# Antibody Fv variants against a DUF3618 domain-containing protein

The target is a DUF3618 domain-containing protein from a Nocardioidaceae bacterium, and the sequence used may be one domain of it.

Target sequence: MTDSVEAELRAQLRESSRKVREVVDSAKAAHQPGGLRSALREAVQRRETAQHQLDRHLRSHRATPRMGG

Starting Fv, heavy and light variable domains: VH: QVQLQQPGAELVKPGASVKLSCKASGYTFANYYINWVKQRPGQGLEWIGNIFPAFGSTHYNEKFKNKATLTVDTSSSTAYMQLSSLTSDDSAVYYCANQLDVPAYWGQGTLVTVSA VL: DIVMTQAAPSVPVTPGESVSISCRSSKSLLNSNGNTYLYWFLQRPGQSPQLLIYRVSNRFSGVPDRFSGSGSGTAFTLRISRVEAEDVGVYYCLQDVNDPFTFGAGTKLELK

Backbone model:
């Protein structure tokens, strides 16, 4: 199987996870961590969205045969 | 609904250590800082530090860095604070509070009483 | 450390009155991103602190509109219009723009 939707969703999850780590690392190093609060919220929300989309896709993929091209 | 559950009280002896727990539910534990805050009886609030559970990244108030150790167990959605070398000055209520953007949800606090 | 000063340790009030509670910081709470990181909490007797206001003037979800925040830089005010009995407790300001995060000493709102 080459489910290109699944592969793309997993890539989005990896990138959003990397961004969360980047913001957390920056907040730890910063003298003014307050400035990174909005960035962290946005990064976490993107990761949670990516995770939700992947979970929904995997449930649909198991219940619904792949639609053919 | 977001909840942070803390034990109500701990009675400990001077010189000992205590490990306080904060069990989270209703949100993605790994993605929110857990702050710890001290309040002596009838007094104000002091920030001890925080931890980001996904990475175990900690930040401590310098005042408490030799007193408190923050850890997490992400598999049980539980944050911990260990207080070492307890003295009467450590007798207080200790709160945990989550924070992604704002420190919105707080536990009910654990009263630590250090008594011989 | 940024020192947060609440000059009034207590404020007596009659239900239905409006009151203001002041908080001052030893340094500006304005970040280079344009946000000012000042919060207000209420701690009712026997309860944990509850968030009322974040970033100076934004009410947290479920907080009545009789609570409002204002200020800039180093001087901030929490206003409570038409005080109710449930508003009794200690009000704390907090900054988290710089480590360590610091609270004011609190202002106790008491009914006359």
């Amino acid at each position: 199987m080459t489910d290109s939707v699944e592969a793309e969703l997993r890539a989005q999850l990896r990138e959003s996870s990397r961004k969360v780590r980047e913001v957390v690392d920056s907040a730890k190093a910063a003298h003014q961590p307050g400035g990174l609060r909005s960035a962290l919220r946005e990064a976490v929300q993107r990761r949670e969205t990516a995770q939700h989309q992947l979970d929904r896709h995997l449930r649909s993929h198991r219940a619904t045969p792949r639609m053919g091209g | 609904q977001v909840q942070l559950q803390q034990p109500g009280a701990e009675l400990v002896k001077p010189g000992a250590s205590v490990k306080l727990s904060c069990k989270a539910s209703g949100y993605t534990f790994a993605n929110y800082y857990i702050n710890w805050v001290k309040q002596r009886p009838g007094q104000g609030l002091e920030w001890i530090g925080n931890i980001f559970p996904a990475f175990g990244s900690t930040h401590y108030n310098e005042k408490f860095k030799n007193k408190a150790t923050l850890t997490v167990d992400t598999s049980s959605s539980t944050a911990y604070m260990q207080l070492s070398s307890l003295t009467s000055d450590d007798s207080a209520v200790y709160y945990c509070a989550n924070q992604l953007d704002v420190p919105a949800y707080w536990g009910q606090g654990t009263l630590v009483t250090v008594s011989a | 450390d940024i020192v947060m000063t609440q000059a009034a340790p207590s404020v007596p009030v009659t239900p239905g009155e409006s009151v203001s509670i002041s908080c001052r910081s030893s340094k500006s709470l304005l970040n280079s991103n344009g946000n000012t990181y000042l919060y207000w909490f209420l701690q009712r007797p026997g309860q944990s602190p509850q968030l009322l206001i974040y970033r100076v003037s934004n009410r947290f979800s479920g907080v009545p509109d009789r609570f409002s925040g204002s200020g800039s830089g180093t001087a901030f005010t929490l206003r409570i219009s038409r005080v109710e009995a449930e508003d009794v407790g200690v009000y704390y300001c907090l900054q988290d723009v710089n480590d360590p995060f610091t609270f004011g000493a609190g202002t106790k709102l008491e009914l006359k």

The site consists of two helical stretches, S17 to K28 and P33 to E48, joined by a short loop at A30 to Q32. It combines the hydrophobic V20, V24, L40 and V44 with exposed backbone around G34 and the charged R37 and R41. Binder residues are marked heavy or light, and unmarked residues belong to the target. Numbering runs sequentially along each chain, without an antibody numbering scheme.

At the start, the heavy chain covers the hydrophobic helix faces, while the light chain meets P33 to R37, with light D96 forming a salt bridge to R37. Each variant is made from, and compared with, the best design so far, called the parent. Every structure and binding outcome here is computed, not measured.

## Heavy D101Y and light N98I

With heavy D101Y and light N98I together, the modelled interface deteriorates sharply. In the parent, heavy D101 in CDR-H3 lies against R41, and light N98 in CDR-L3 only grazes H31, Q32 and P33. The variant has no reliable binding mode. Removing an acid beside an arginine is a plausible cause, but the two mutations cannot be separated. Neither is kept.

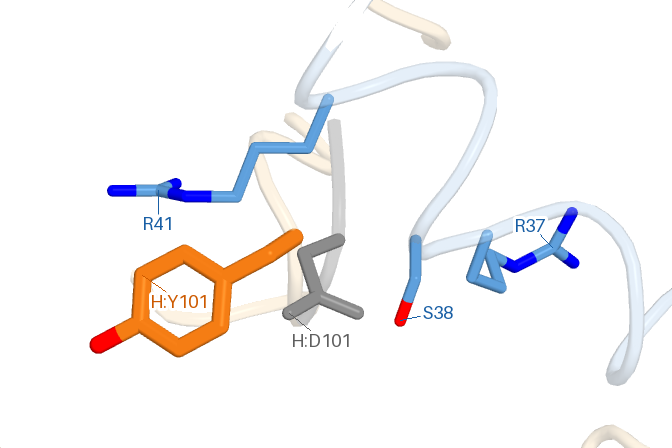
Heavy D101Y laid onto the parent's pose near R37, S38 and R41, with the old side chain gray, the new one orange and target residues blue. These views use one predicted model apiece and draw its polar contacts as dashes; the discussion ignores those that don't recur across predictions.

## Light Y37L

Light Y37L raises predicted affinity and becomes the parent. The CDR-L1 tyrosine hydrogen-bonds to the G34 backbone and rests against G34 and R37, whereas leucine keeps only the packing on G34. Light N31 now packs on G34 and supplies a hydrogen bond to its backbone, and heavy H59 reaches A27. The smaller side chain may let CDR-L1 settle closer to this glycine-rich stretch.

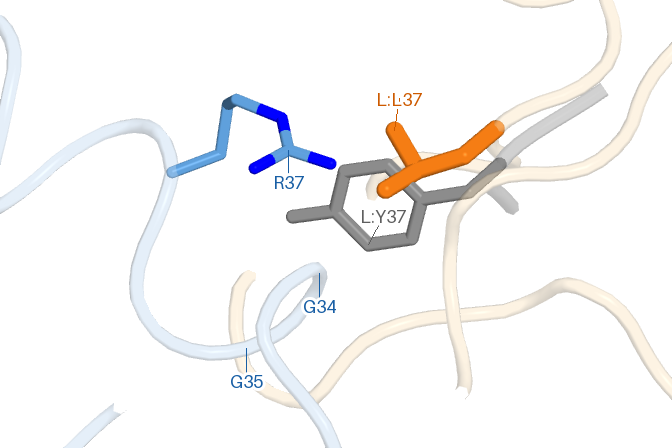
Light Y37L with target G34, G35 and R37.

## Light Y39V

Light Y39V outperforms its parent in silico and is carried forward. The tyrosine, also in CDR-L1, only brushes R37, and valine makes no consistent contact with the target. Elsewhere, light V97 gains packing on Q32, while heavy H59 leaves A27 and K28. The benefit appears indirect, perhaps from extra room near R37.

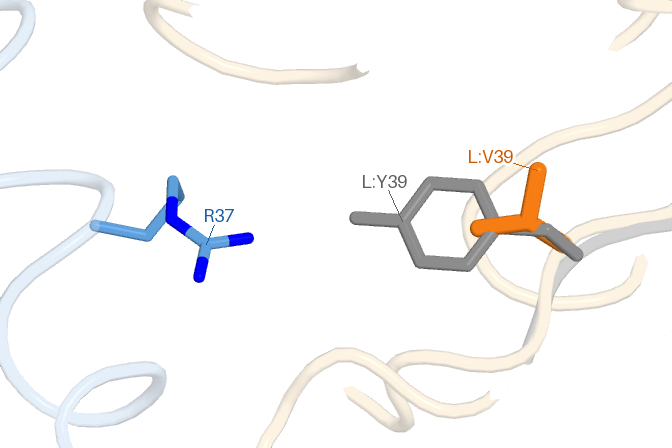
Light Y39V with target R37.

## Light F101P

Light F101P underperforms by a wide margin in silico and is dropped. In the parent, this CDR-L3 phenylalanine has only marginal contact with P33 and R37, yet the proline variant cannot be placed with confidence. Such light contact does not explain the loss. The ring may support the loop or the pairing of the two domains, and proline also restricts the backbone.

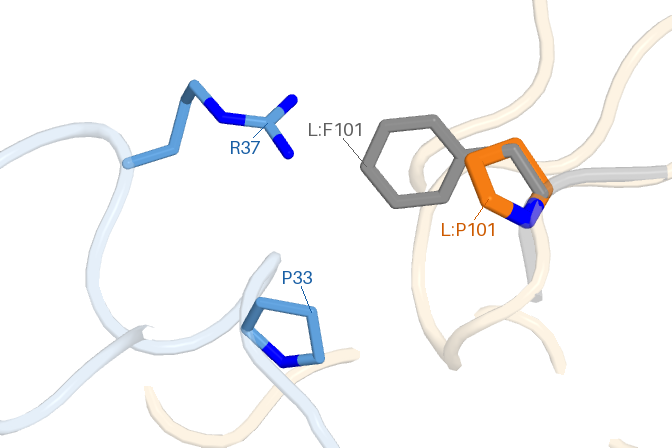
Light F101P overlaid on the parent's pose, with target P33 and R37.

## Heavy S57F and heavy D101W

Combining heavy S57F with heavy D101W gives much lower predicted affinity, so the parent stays. Heavy S57 in CDR-H2 sits at the fringe of V24 and K28. Heavy D101 by now forms a salt bridge with R41, packs against it and hydrogen-bonds to R37 through its own backbone. No dependable pose emerges for the variant. Both variants that put an aromatic at heavy 101 fare badly, which suggests the acid matters, although each carries a second mutation.

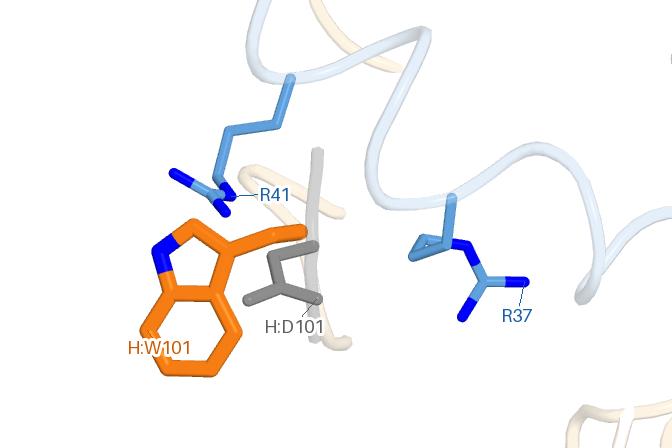
Heavy D101W superimposed on the parent's pose, with target R37 and R41.

## Light D99Y

Light D99Y makes the modelled interface deteriorate severely and is discarded. The CDR-L3 aspartate packs on P33 and shares a backbone-to-backbone hydrogen bond with H31. Tyrosine could in principle keep both, but the variant's placement is uncertain, and the contacts offer no clear reason.

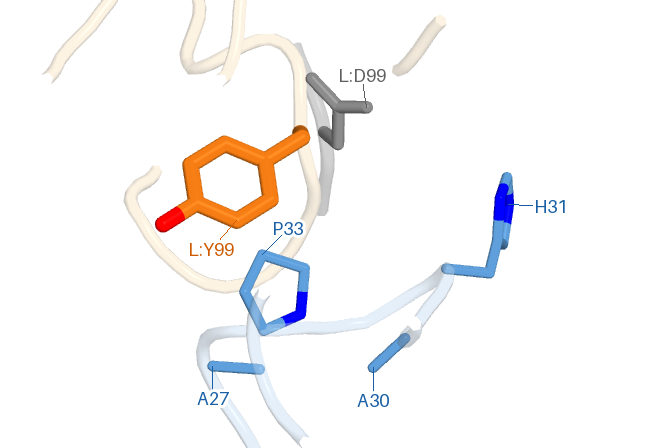
Light D99Y laid onto the parent's pose, with target A27, A30, H31 and P33.

## Heavy F55L

Heavy F55L leaves predicted affinity about level and is not adopted. The phenylalanine in CDR-H2 covers V20, R21 and V24, and leucine holds the latter two. Heavy Y33 gains G35, and heavy W47 and heavy N50 engage P33, while light N31, light S32 and light L37 give up contacts with G34 and G35. A medium-sized hydrophobe seems sufficient here, with gains and losses elsewhere roughly cancelling.

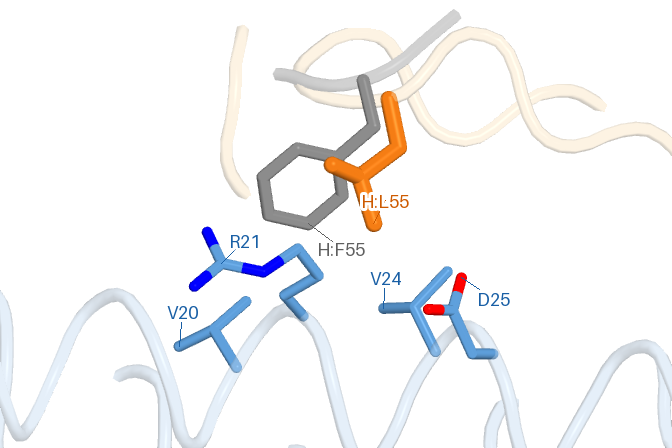
Heavy F55L with target V20, R21, V24 and D25.

## Heavy F55W

Predicted affinity falls steeply with heavy F55W, and phenylalanine is retained. The packing on V20, R21 and V24 gives way to an ill-defined complex. Since leucine is tolerated, the likely problem is that the larger indole does not fit against this helix face.

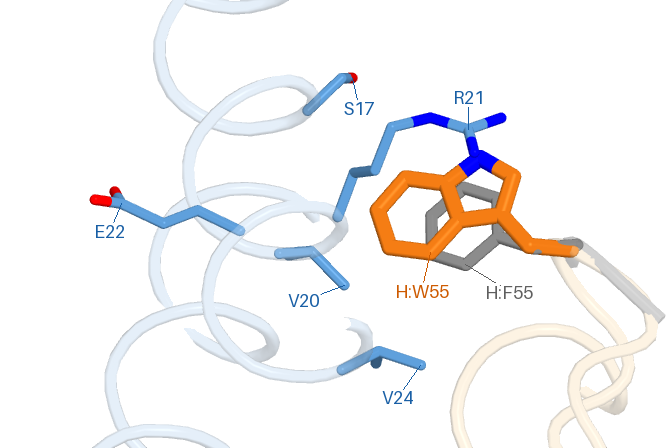
Heavy F55W overlaid on the parent's pose, with target S17, V20, R21, E22 and V24.

## Light L30A

Light L30A performs on a par with the parent in silico and is not taken forward. Leucine and alanine at this CDR-L1 position both merely skim Q32. Light S32 loses its hydrogen bond to the G35 backbone at no evident cost. The leucine side chain appears to contribute little.

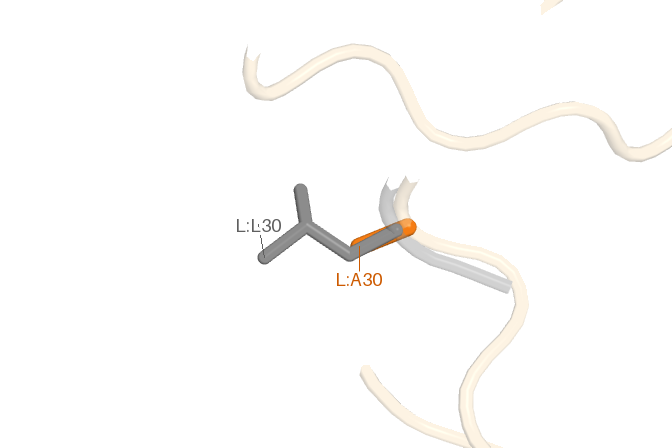
Light L30A, with no target residue close enough to be drawn.

## Heavy F55S

Under heavy F55S the modelled interface deteriorates drastically, leaving the parent in place. Serine is small and polar, poorly suited to covering V20, V24 and the aliphatic part of R21, and no credible pose is found. Taken together, the substitutions suggest that heavy 55 needs a hydrophobe about the size of leucine or phenylalanine.

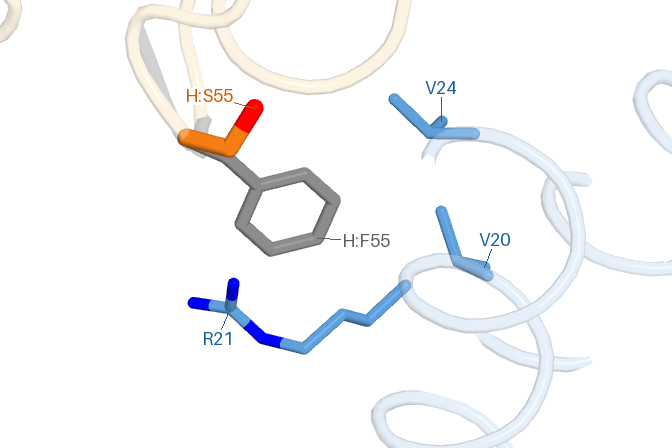
Heavy F55S superimposed on the parent's pose, with target V20, R21 and V24.

## Heavy N31Y and light D99W

Heavy N31Y paired with light D99W improves the modelled interface, and both enter the new parent. In CDR-H1, heavy N31 packs on V44 and hydrogen-bonds to E48. Tyrosine gives up that bond but spans V20, V44 and R47, hydrogen-bonding to R47. Light W99 keeps the aspartate's contacts with H31 and P33 and adds hydrogen bonds to the backbone of A27 and A30.

Both aromatics reach farther and carry a polar group, which suits these partly polar edges of the site. Neither can take sole credit. Given the result for light D99Y, aromatic character alone is not enough at light 99; the indole's geometry or the accompanying mutation may make the difference.

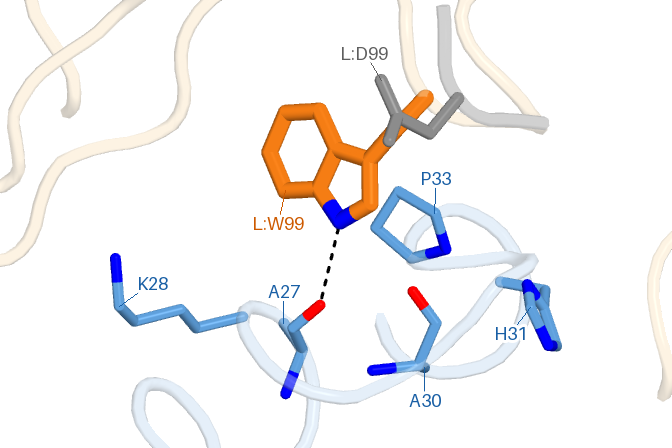
Light D99W with target A27, K28, A30, H31 and P33.

## Heavy F52I

Heavy F52I has far lower predicted affinity and is set aside. The CDR-H2 phenylalanine lies across V20 and V24, while isoleucine reaches only V24. Hydrophobicity alone seems insufficient, and the ring's breadth is probably needed to span the two valines.

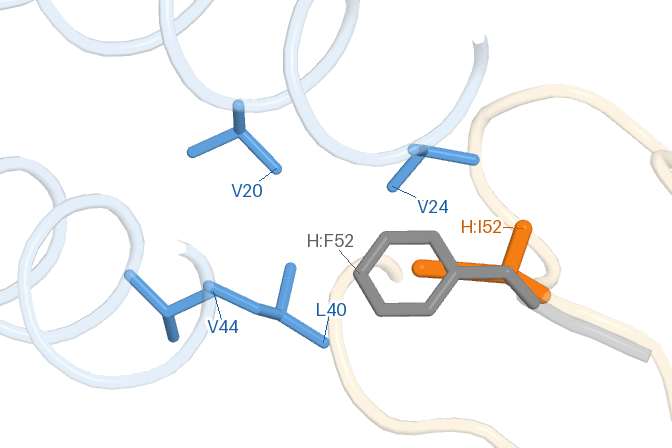
Heavy F52I with target V20, V24, L40 and V44.

## Light V97Q and light N98T

Light V97Q with light N98T leaves the modelled interface essentially as good as before, and the parent stands. In CDR-L3, glutamine loses the valine's packing on Q32 but preserves the backbone-to-backbone hydrogen bond with G34. Threonine turns the asparagine's glancing contact into packing on H31 and Q32 and a hydrogen bond to Q32. Light F101 also settles on P33. These additions bring no net predicted gain.

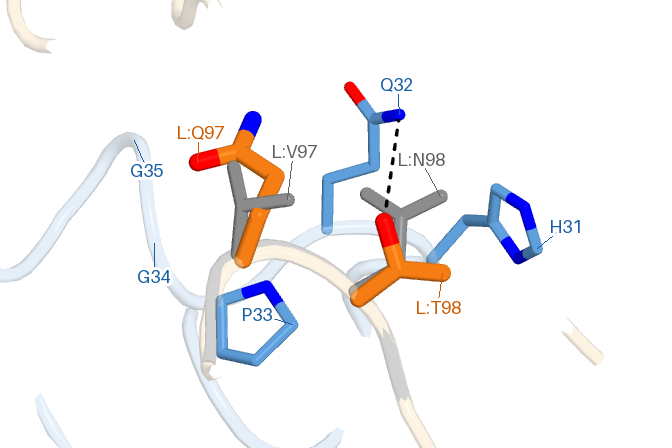
Light V97Q and light N98T with target H31, Q32, P33, G34 and G35.

## Light V97Q

On its own, light V97Q roughly matches the parent in silico and is not kept. Packing moves from Q32 to G34, the main-chain bond with G34 survives, and heavy D101 loses its backbone hydrogen bond to R37. Light 97 seems to act mainly through its backbone, which would explain why either side chain serves.

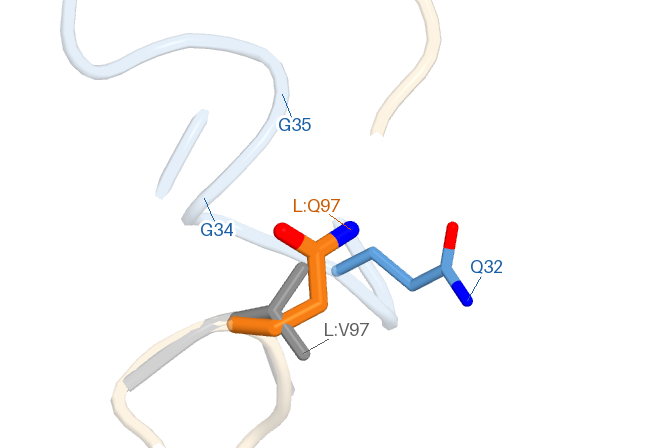
Light V97Q with target Q32, G34 and G35.

## Light F101T

Light F101T underperforms the parent in silico and is not retained. The phenylalanine's faint contact with P33 and R37 gives way to no lasting contact. Heavy H59 gains H31, and light W99 trades its hydrogen bond to A27 for packing, but heavy D101 and light D96 both lose backbone hydrogen bonds to R37. With proline also unfavorable, the ring probably helps organize the surrounding loops.

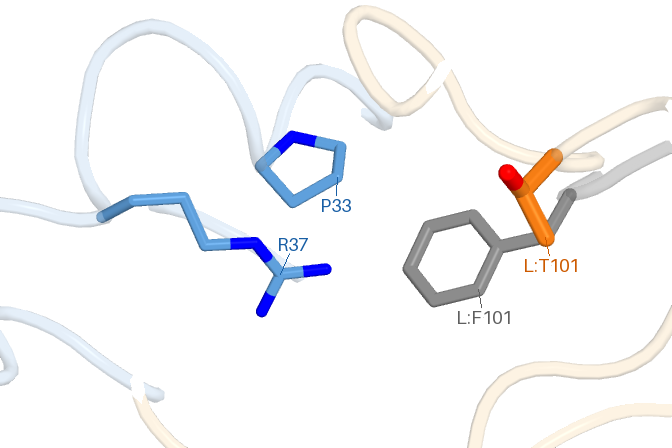
Light F101T with target P33 and R37.

## The resulting design

The best design carries heavy N31Y with light Y37L, Y39V and D99W. It far outperforms the starting Fv in silico, and its interface is predicted with confidence.

Final sequence: VH: QVQLQQPGAELVKPGASVKLSCKASGYTFAYYYINWVKQRPGQGLEWIGNIFPAFGSTHYNEKFKNKATLTVDTSSSTAYMQLSSLTSDDSAVYYCANQLDVPAYWGQGTLVTVSA VL: DIVMTQAAPSVPVTPGESVSISCRSSKSLLNSNGNTLLVWFLQRPGQSPQLLIYRVSNRFSGVPDRFSGSGSGTAFTLRISRVEAEDVGVYYCLQDVNWPFTFGAGTKLELK

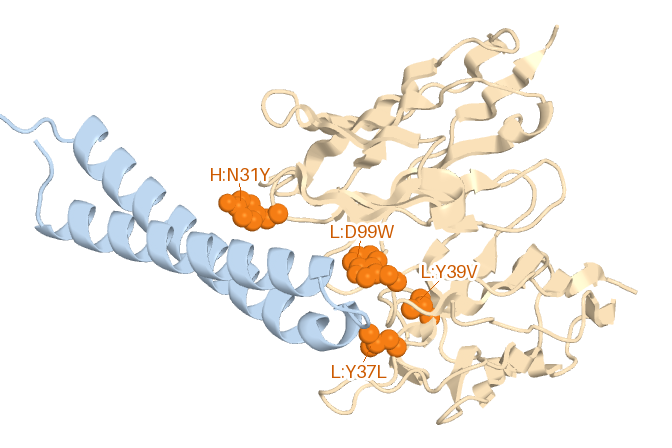
The whole final complex, with the target pale blue, the binder pale orange and side chains that differ from the start as orange spheres.

## What the target wants from a binder

On the helix faces, the predictions favor well-fitted hydrophobic cover: phenylalanine at heavy 52 over V20 and V24, and phenylalanine or leucine at heavy 55. Heavy Y33 and heavy L100, neither of them varied, cover L40, with the leucine extending to R41 and V44. The modelled arginine partners are acids, light D96 for R37 and heavy D101 for R41, though neither is tested alone.

Around the target's loop, the models favor hydrogen bonds to exposed backbone, made by light N31, light V97 and light W99, and side chains smaller than tyrosine at light 37 and 39. Tryptophan at light 99 is favored as a pair with tyrosine at heavy 31, which reaches R47. Light 30, 97 and 98 tolerate the substitutions tried.

The predictions argue against tryptophan or serine at heavy 55, isoleucine at heavy 52, tyrosine at light 99 and, less conclusively, aromatics at heavy 101. They also favor keeping light F101, whose role appears larger than its slight target contact suggests.